Mutational analysis of a minibinder against a ferric uptake regulator

The target is the ferric uptake regulation protein of a Marinimicrobia bacterium. Its binding site spans helices and adjoining loops, where a cluster of basic side chains is bordered by glutamates and a few nonpolar residues.

Target sequence: MKISNKIIGQFKNALSSEGMRYTNQRLEVLKDILTHHKHRDCEEIYSSLVEKKIKISRATIYRTLEVLEGHNFIRKLVLGEGSVKYERKINHPRHGHMICVESDDIIEFVDPRIEKIVDGIAAKKGYKIIKHVHQLFVKPLNNEN

The starting design is a 64-residue minibinder: NMSLADRIGKAIINYTQRRLMRMHRRAKRRGNRPRSRRVSARLDDLEDAEMALQDVVDREQAAQ

Predicted complex (target, then binder):
């Protein structure tokens, strides 16, 4: 999968702003995240890179994920039990997440009516929303009822 | 199959990484960007050392 030179340039700038070197290992973390649509924790990302025969430490992955999250390349999702998953943010429009407390399934949803309602509420109070997060903690509907 | 020296080296690296990561988090919480950047650069150097040690370990294991 191709990654645009613009995205790579932004990544180089993000690393430099944090005092970190641009390395092939860190680029491979970026590439892996941008080519997967799943919500994954650090260990799952590590396993993916090992399968590609990329020699990398978990520390390198973790520090790269911190840069990516802090510079809006990815979103960090905290599950009900406190574990953390990551998803790409680039070319992945703003959406909500339903987190099933029984299965840890993560379901993405998008409804423009929600965005319109919350933007309208903020505008009536004289504000523009610059960031919002929709997380719903759910459980399956009981079909017996 | 790791030698004693390799195990000691990995333990030192792991301990130093944890210490530097705590320092980095503290510098970031305090908004001390120059210190945060300096600690981040030290963590980069330590990651280079970690990979170099892993190369030695891999070579020793392939020879057994």
């Amino acid at each position: 999968m191709k990654i645009s030179n613009k995205i790579i340039g932004q990544f180089k700038n993000a690393l430099s702003s944090e005092g970190m070197r641009y390395t092939n290992q860190r680029l491979e973390v970026l590439k892996d995240i941008l080519t997967h649509h799943k919500h994954r924790d650090c260990e799952e990302i590590y396993s993916s890179l090992v399968e590609k025969k990329i020699k990398i430490s978990r520390a390198t992955i973790y520090r790269t994920l911190e840069v990516l999250e802090g510079h809006n390349f990815i979103r960090k999702l905290v599950l009900g039990e406190g574990s953390v998953k990551y998803e790409r943010k680039i070319n992945h429009p703003r959406h909500g997440h339903m987190i099933c407390v029984e299965s840890d399934d993560i379901i993405e949803f998008v409804d423009p009516r929600i965005e319109k309602i919350v933007d309208g509420i903020a505008a009536k109070k004289g504000y523009k929303i610059i960031k919002h997060v929709h997380q719903l903690f759910v459980k399956p509907l009981n079909n017996e009822n | 199959n790791m030698s004693l020296a390799d195990r000691i080296g990995k333990a030192i690296i792991n301990y130093t990484q944890r210490r530097l990561m705590r320092m980095h988090r503290r510098a970031k919480r305090r908004g001390n960007r120059p210190r945060s950047r300096r600690v981040s650069a030290r963590l980069d150097d330590l990651e280079d050392a970690e990979m170099a040690l892993q190369d030695v370990v891999d070579r020793e294991q392939a020879a057994q």

All structures and binding outcomes described here are predictions, with no experimental measurement behind them.

At the outset, the binder's second helix supplies most of the interface. Its Asp44, Asp45, Glu47 and Asp48 face the cluster of target Arg21, Arg26 and Arg63, while its Asp55 and Asp58 pair with target Lys55. The first helix contributes Met21 and Lys28. Each mutant is made from, and compared with, the best design so far, termed the current lead.

The mutant R33M/R37W is predicted to bind more loosely than the starting design and is set aside. Both second-helix arginines donate hydrogen bonds to the target backbone, Arg33 at Ser17 and Arg37 at Ser16 and Ser17. Trp37 keeps only the bond to Ser17, which Met33 merely grazes. Flexible, cationic donors may suit this helix end better.

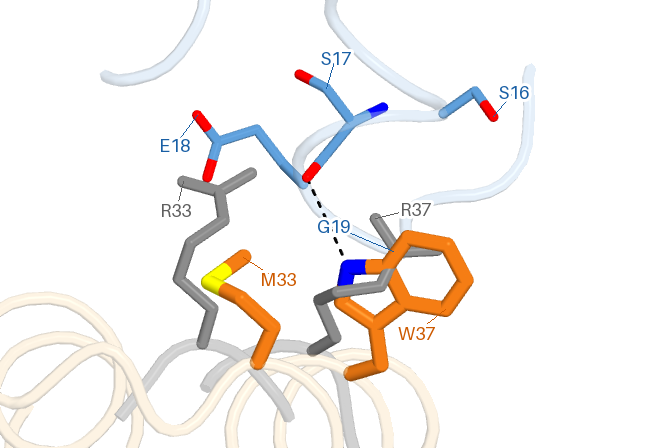
R33M/R37W beside target Ser16 to Gly19, with old side chains in gray, new ones in orange and target residues in blue. Each close-up shows one of several predicted models, with close polar atoms joined by dashes; the discussion ignores those that don't recur across predictions.

Introducing H24W into the binder raises its predicted affinity, and this mutant becomes the current lead. His24, on the first helix, has no stable contact, whereas Trp24 lies against target Arg63, Glu66 and Val67. The broad indole probably covers surface that histidine leaves exposed. Nearby, binder Arg25 gains a salt bridge to target Glu66.

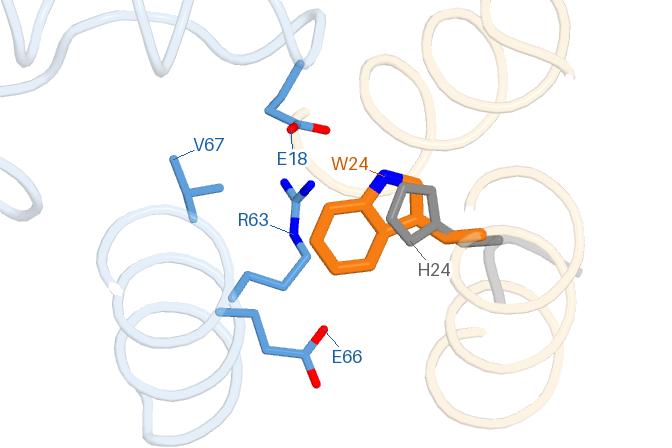
H24W with target Glu18, Arg63, Glu66 and Val67.

As a result of R25H/S40A, predicted affinity is gained, and both mutations are carried forward. Binder position 25 trades its salt bridge for packing against target Tyr62, which binder Met21 now also meets. On the second helix, Ala40 gives up the serine's hydrogen bonds to target Arg63 and the Glu18 backbone. The new packing may outweigh these losses, but neither mutation is tested alone.

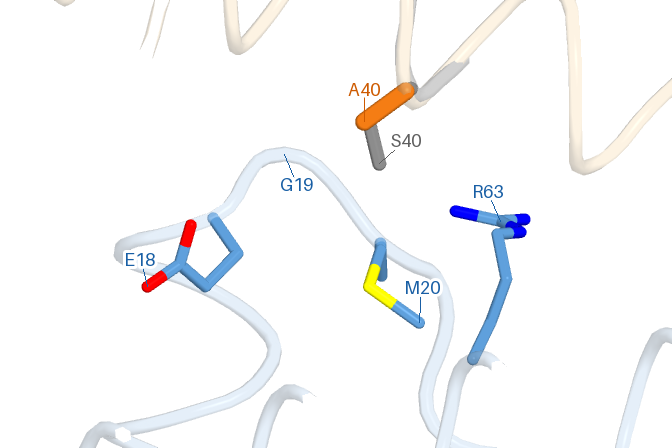
S40A with target Glu18, Gly19, Met20 and Arg63.

L43Y/E50T is computed to be far looser than the current lead and is discarded. In the lead, second-helix Leu43 rests against target Arg63, and Glu50 hydrogen bonds to target Ser57. The mutant cannot be placed reliably on the target, so crowding by tyrosine and the shorter reach of threonine remain conjectures.

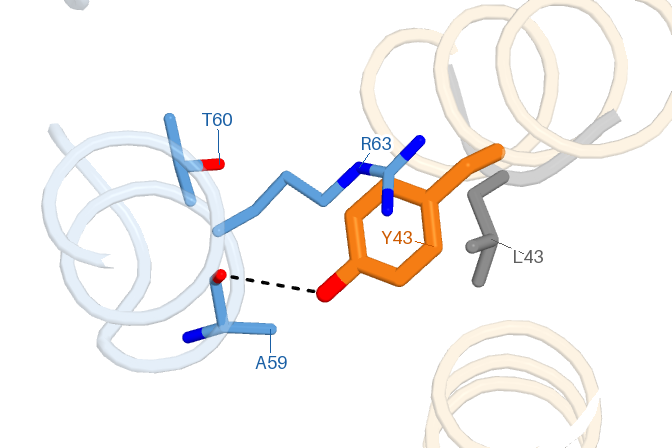
L43Y with target Ala59, Thr60 and Arg63.

Introducing A41N/E47K greatly lowers predicted affinity, and the lead stands. Binder Ala41 only skims target Gly19, but Glu47 forms salt bridges with target Arg26 and Arg63 and a hydrogen bond with Thr60. No dependable complex emerges for the mutant, plausibly because lysine brings positive charge to an already basic patch.

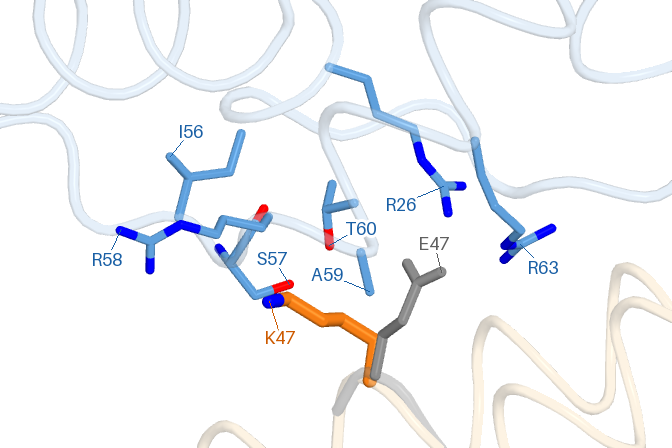
E47K superimposed on the earlier design's pose, near target Arg26, Thr60 and Arg63.

With M21L/K28R, modelled affinity is gained, making this mutant the current lead. Leu21 preserves the methionine's packing against target Tyr62 and Arg63. Lys28 by this stage only brushes target Glu18 and Glu66, whereas Arg28 forms salt bridges with both, and binder His25 also settles against Glu66. The longer reach of arginine offers a likely explanation, although a contribution from leucine cannot be excluded.

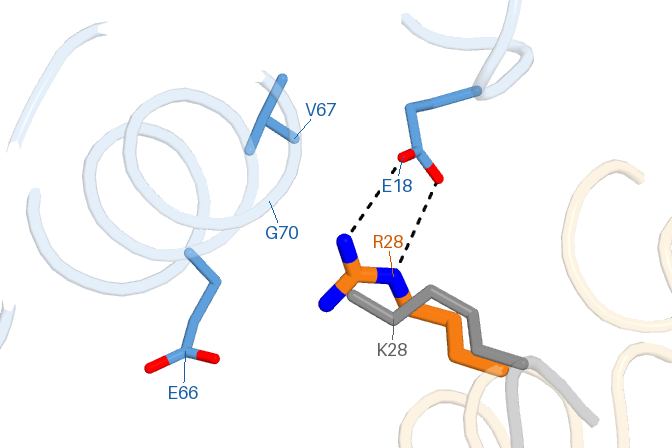
K28R with target Glu18, Glu66, Val67 and Gly70.

A40F/L43F is expected to bind far more loosely than the current lead and is not kept. Binder Ala40 sits just off target Glu18 to Met20 and Arg63, with Leu43 a helical turn away. Aromatic rings may be too bulky here, though the mutant gives no trustworthy bound structure to confirm this.

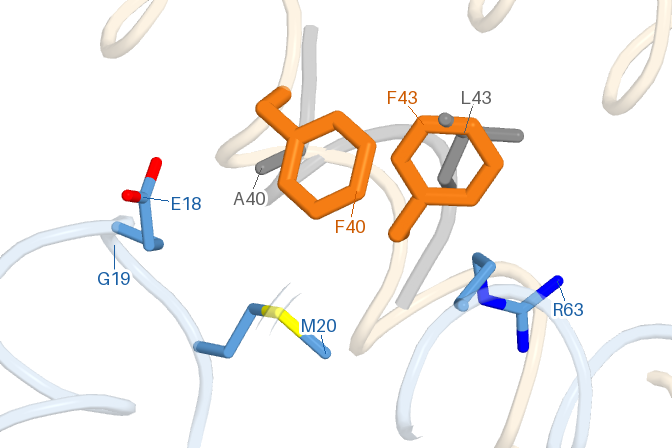
A40F/L43F with target Glu18, Gly19, Met20 and Arg63.

Introducing W24R sharply lowers computed affinity, leaving the lead unchanged. The lead's tryptophan covers target Arg63, Glu66 and Val67. Arg24 instead pairs with Glu66 while approaching the like charge of Arg63, and binder Leu21 and His25 each lose some packing. The salt bridge apparently cannot offset the repulsion and lost surface.

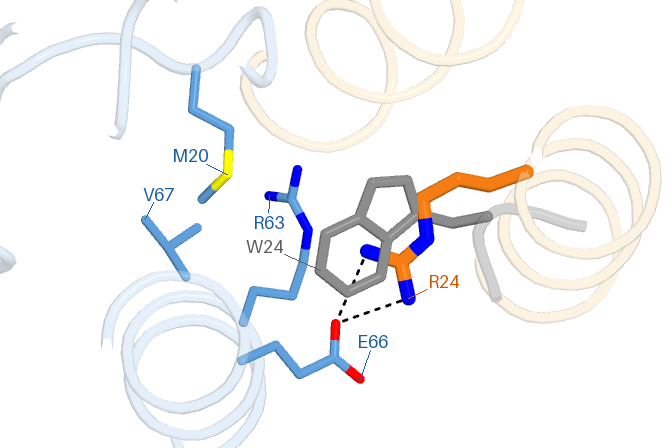
W24R with target Met20, Arg63, Glu66 and Val67.

As a result of L21P/L43F, much predicted affinity is lost, and the mutant is dropped. Both binder leucines contact target Arg63, and Leu21 also meets Tyr62. The mutant's placement is uncertain. Proline, lacking a backbone amide hydrogen, may distort the first helix in addition to any effect of phenylalanine.

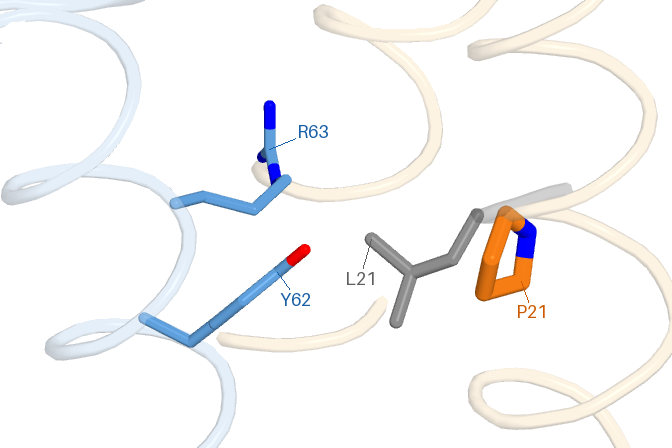
L21P superimposed on the earlier design's pose, beside target Tyr62 and Arg63.

D44A/E47Y is modelled as far looser than the current lead, which is retained. Binder Asp44 forms salt bridges with target Arg21, Arg26 and Arg63, and Glu47 reinforces those to Arg26 and Arg63. No credible binding mode is found, consistent with the removal of the acids that complement this cluster.

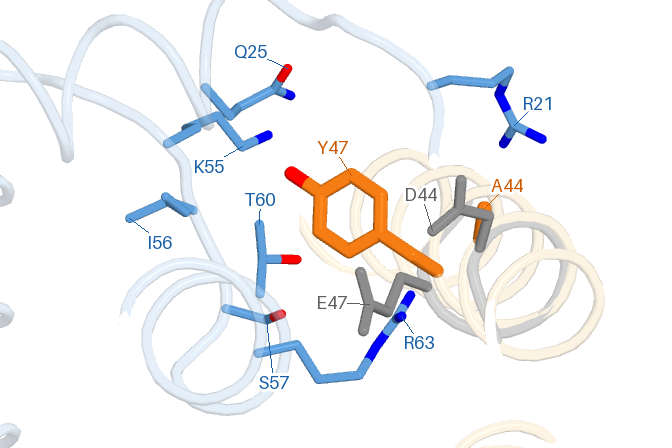
D44A/E47Y superimposed on the earlier design's pose, near target Arg21, Thr60 and Arg63.

Introducing L21I/E50P greatly reduces expected affinity, and neither mutation is adopted. The lead's Leu21 meets target Tyr62 and Arg63, and its Glu50 bonds to target Ser57, but the mutant's contacts cannot be assigned. Proline removes that carboxylate and may kink the second helix, while β-branched isoleucine may fit differently from leucine.

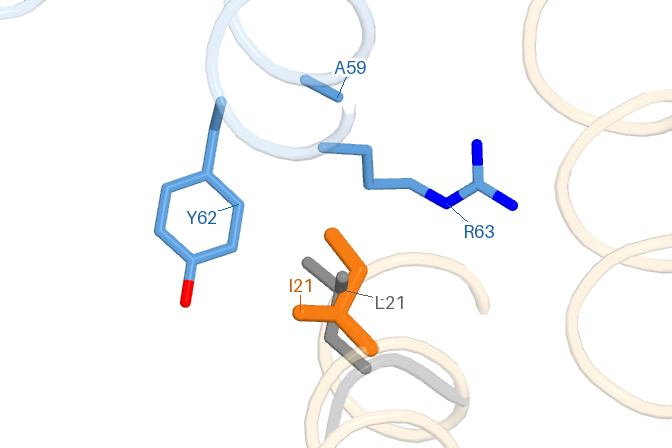
L21I with target Ala59, Tyr62 and Arg63.

W24Q/A41L results in a large loss of predicted affinity and is rejected. Gln24 makes no lasting contact where tryptophan covers target Arg63, Glu66 and Val67, and Leu41 only grazes target Gly19 and Arg21. Loss of the indole is the likelier cause, and new hydrogen bonds from binder His25 and the Ala40 backbone do not appear to compensate.

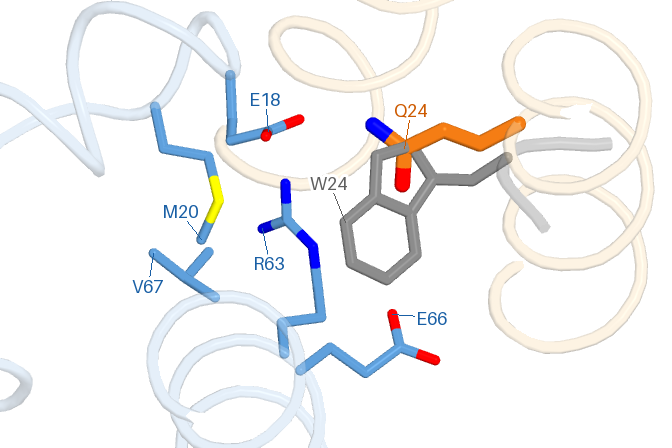
W24Q near target Arg63, Glu66 and Val67.

R33Q/L43P is predicted to be far looser than the current lead and goes no further. Binder Arg33 now has only marginal contact with target Ser17, whereas Leu43 abuts target Arg63 and directly precedes binder Asp44. Proline could disrupt this central stretch of helix, although the modelled complex is too uncertain to show it.

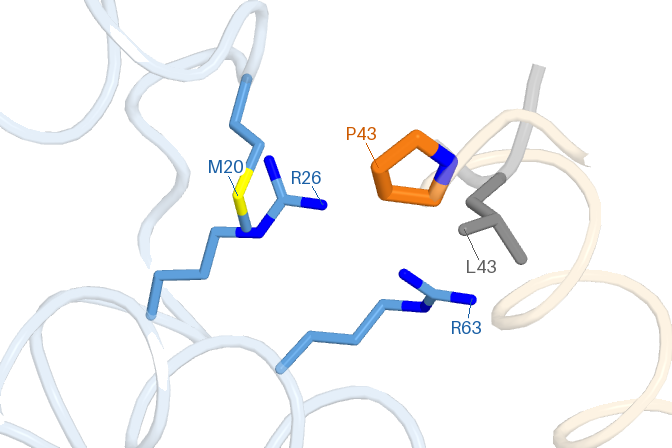
L43P with target Met20, Arg26 and Arg63.

Introducing L43F alone greatly lowers modelled affinity, so leucine stays. Phe43 keeps the contact with target Arg63 and adds Met20, and binder Gln17 newly reaches target Ala59 and Arg63. However, binder Leu21 and Trp24 both lose their packing against Arg63, suggesting that the ring disturbs a more valuable arrangement. This mutation could also account for the earlier double mutants that contain it.

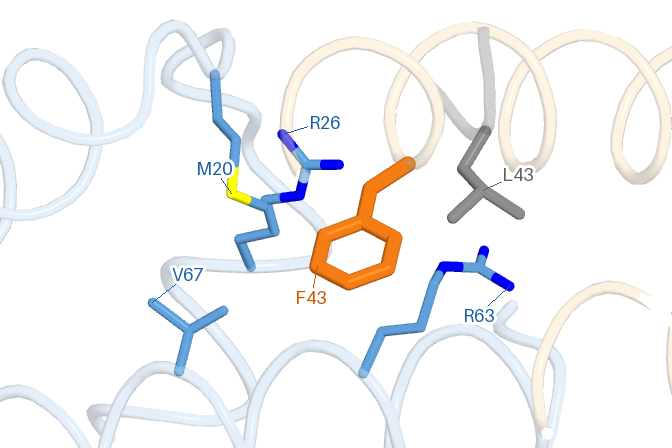
L43F with target Met20, Arg26, Arg63 and Val67.

As a result of W24R/D55G, computed affinity falls steeply, and the lead is unchanged. Arg24 again replaces the indole's packing with a salt bridge to target Glu66 and a like charge near Arg63. Gly55 forfeits the aspartate's salt bridge to target Lys55. Because W24R alone is already very costly, the effect of D55G is unresolved.

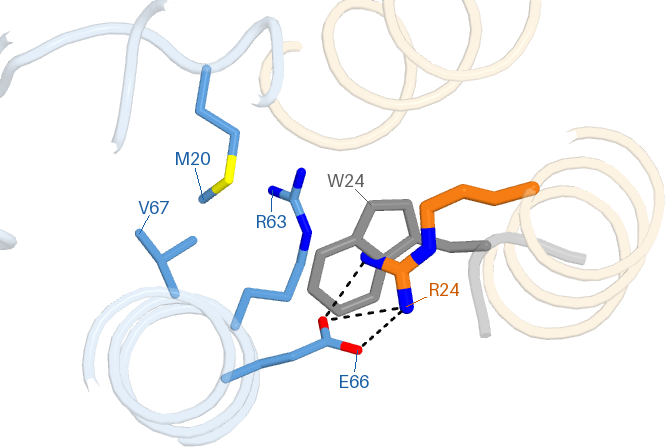
W24R beside target Met20, Arg63, Glu66 and Val67.

D44Q is expected to be far looser than the current lead and is not retained. Besides its salt bridges, binder Asp44 lies against target Met20 and Arg21 and shares backbone-mediated hydrogen bonds with Arg21. The longer, neutral glutamine leaves no well-defined complex, implying that the aspartate's charge, its compact shape or both are needed.

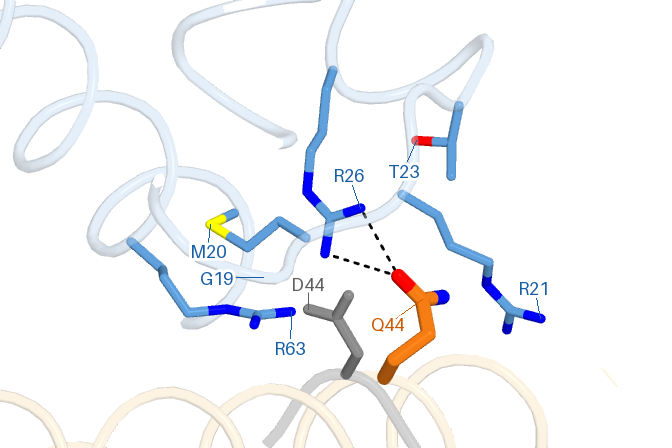
D44Q near target Met20, Arg21, Arg26 and Arg63.

The best design overall therefore carries M21L/H24W/R25H/K28R/S40A. Its interface is modelled with confidence, and it is predicted to bind far better than the starting design.

Final sequence: NMSLADRIGKAIINYTQRRLLRMWHRARRRGNRPRSRRVAARLDDLEDAEMALQDVVDREQAAQ

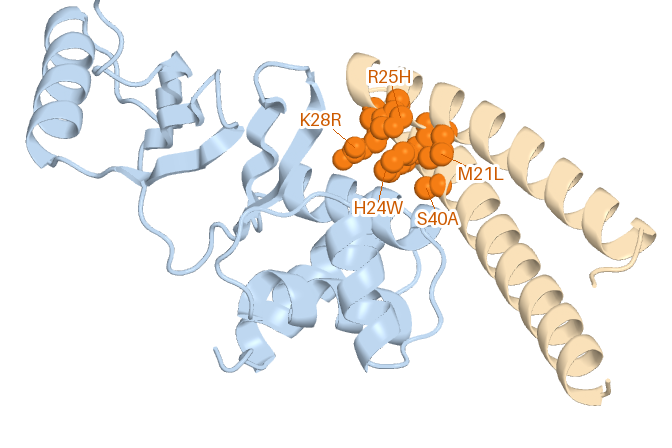
The whole final complex, with the target in pale blue, the binder in pale orange and side chains that differ from the start as orange spheres.

Taken together, the predictions favor a binder that meets the target's arginines with acids and surrounds target Arg63 with well-fitted nonpolar side chains. On the second helix, this means aspartate at position 44 and leucine at 43, each supported by a single mutant, and probably glutamate at 47. Binder Arg37, Glu50 and the remaining interface aspartates supply further polar contacts whose individual worth is untested. On the first helix, the clearest preference is for tryptophan at 24. Leu21 and His25 against target Tyr62, Arg28 between target Glu18 and Glu66, and a small residue at second-helix position 40 are favored only on the evidence of paired mutations.

The predictions disfavor neutralizing or reversing the central acids, placing positive charge beside target Arg63, enlarging binder position 43 to an aromatic ring, and, as far as double mutants can show, putting proline in either helix.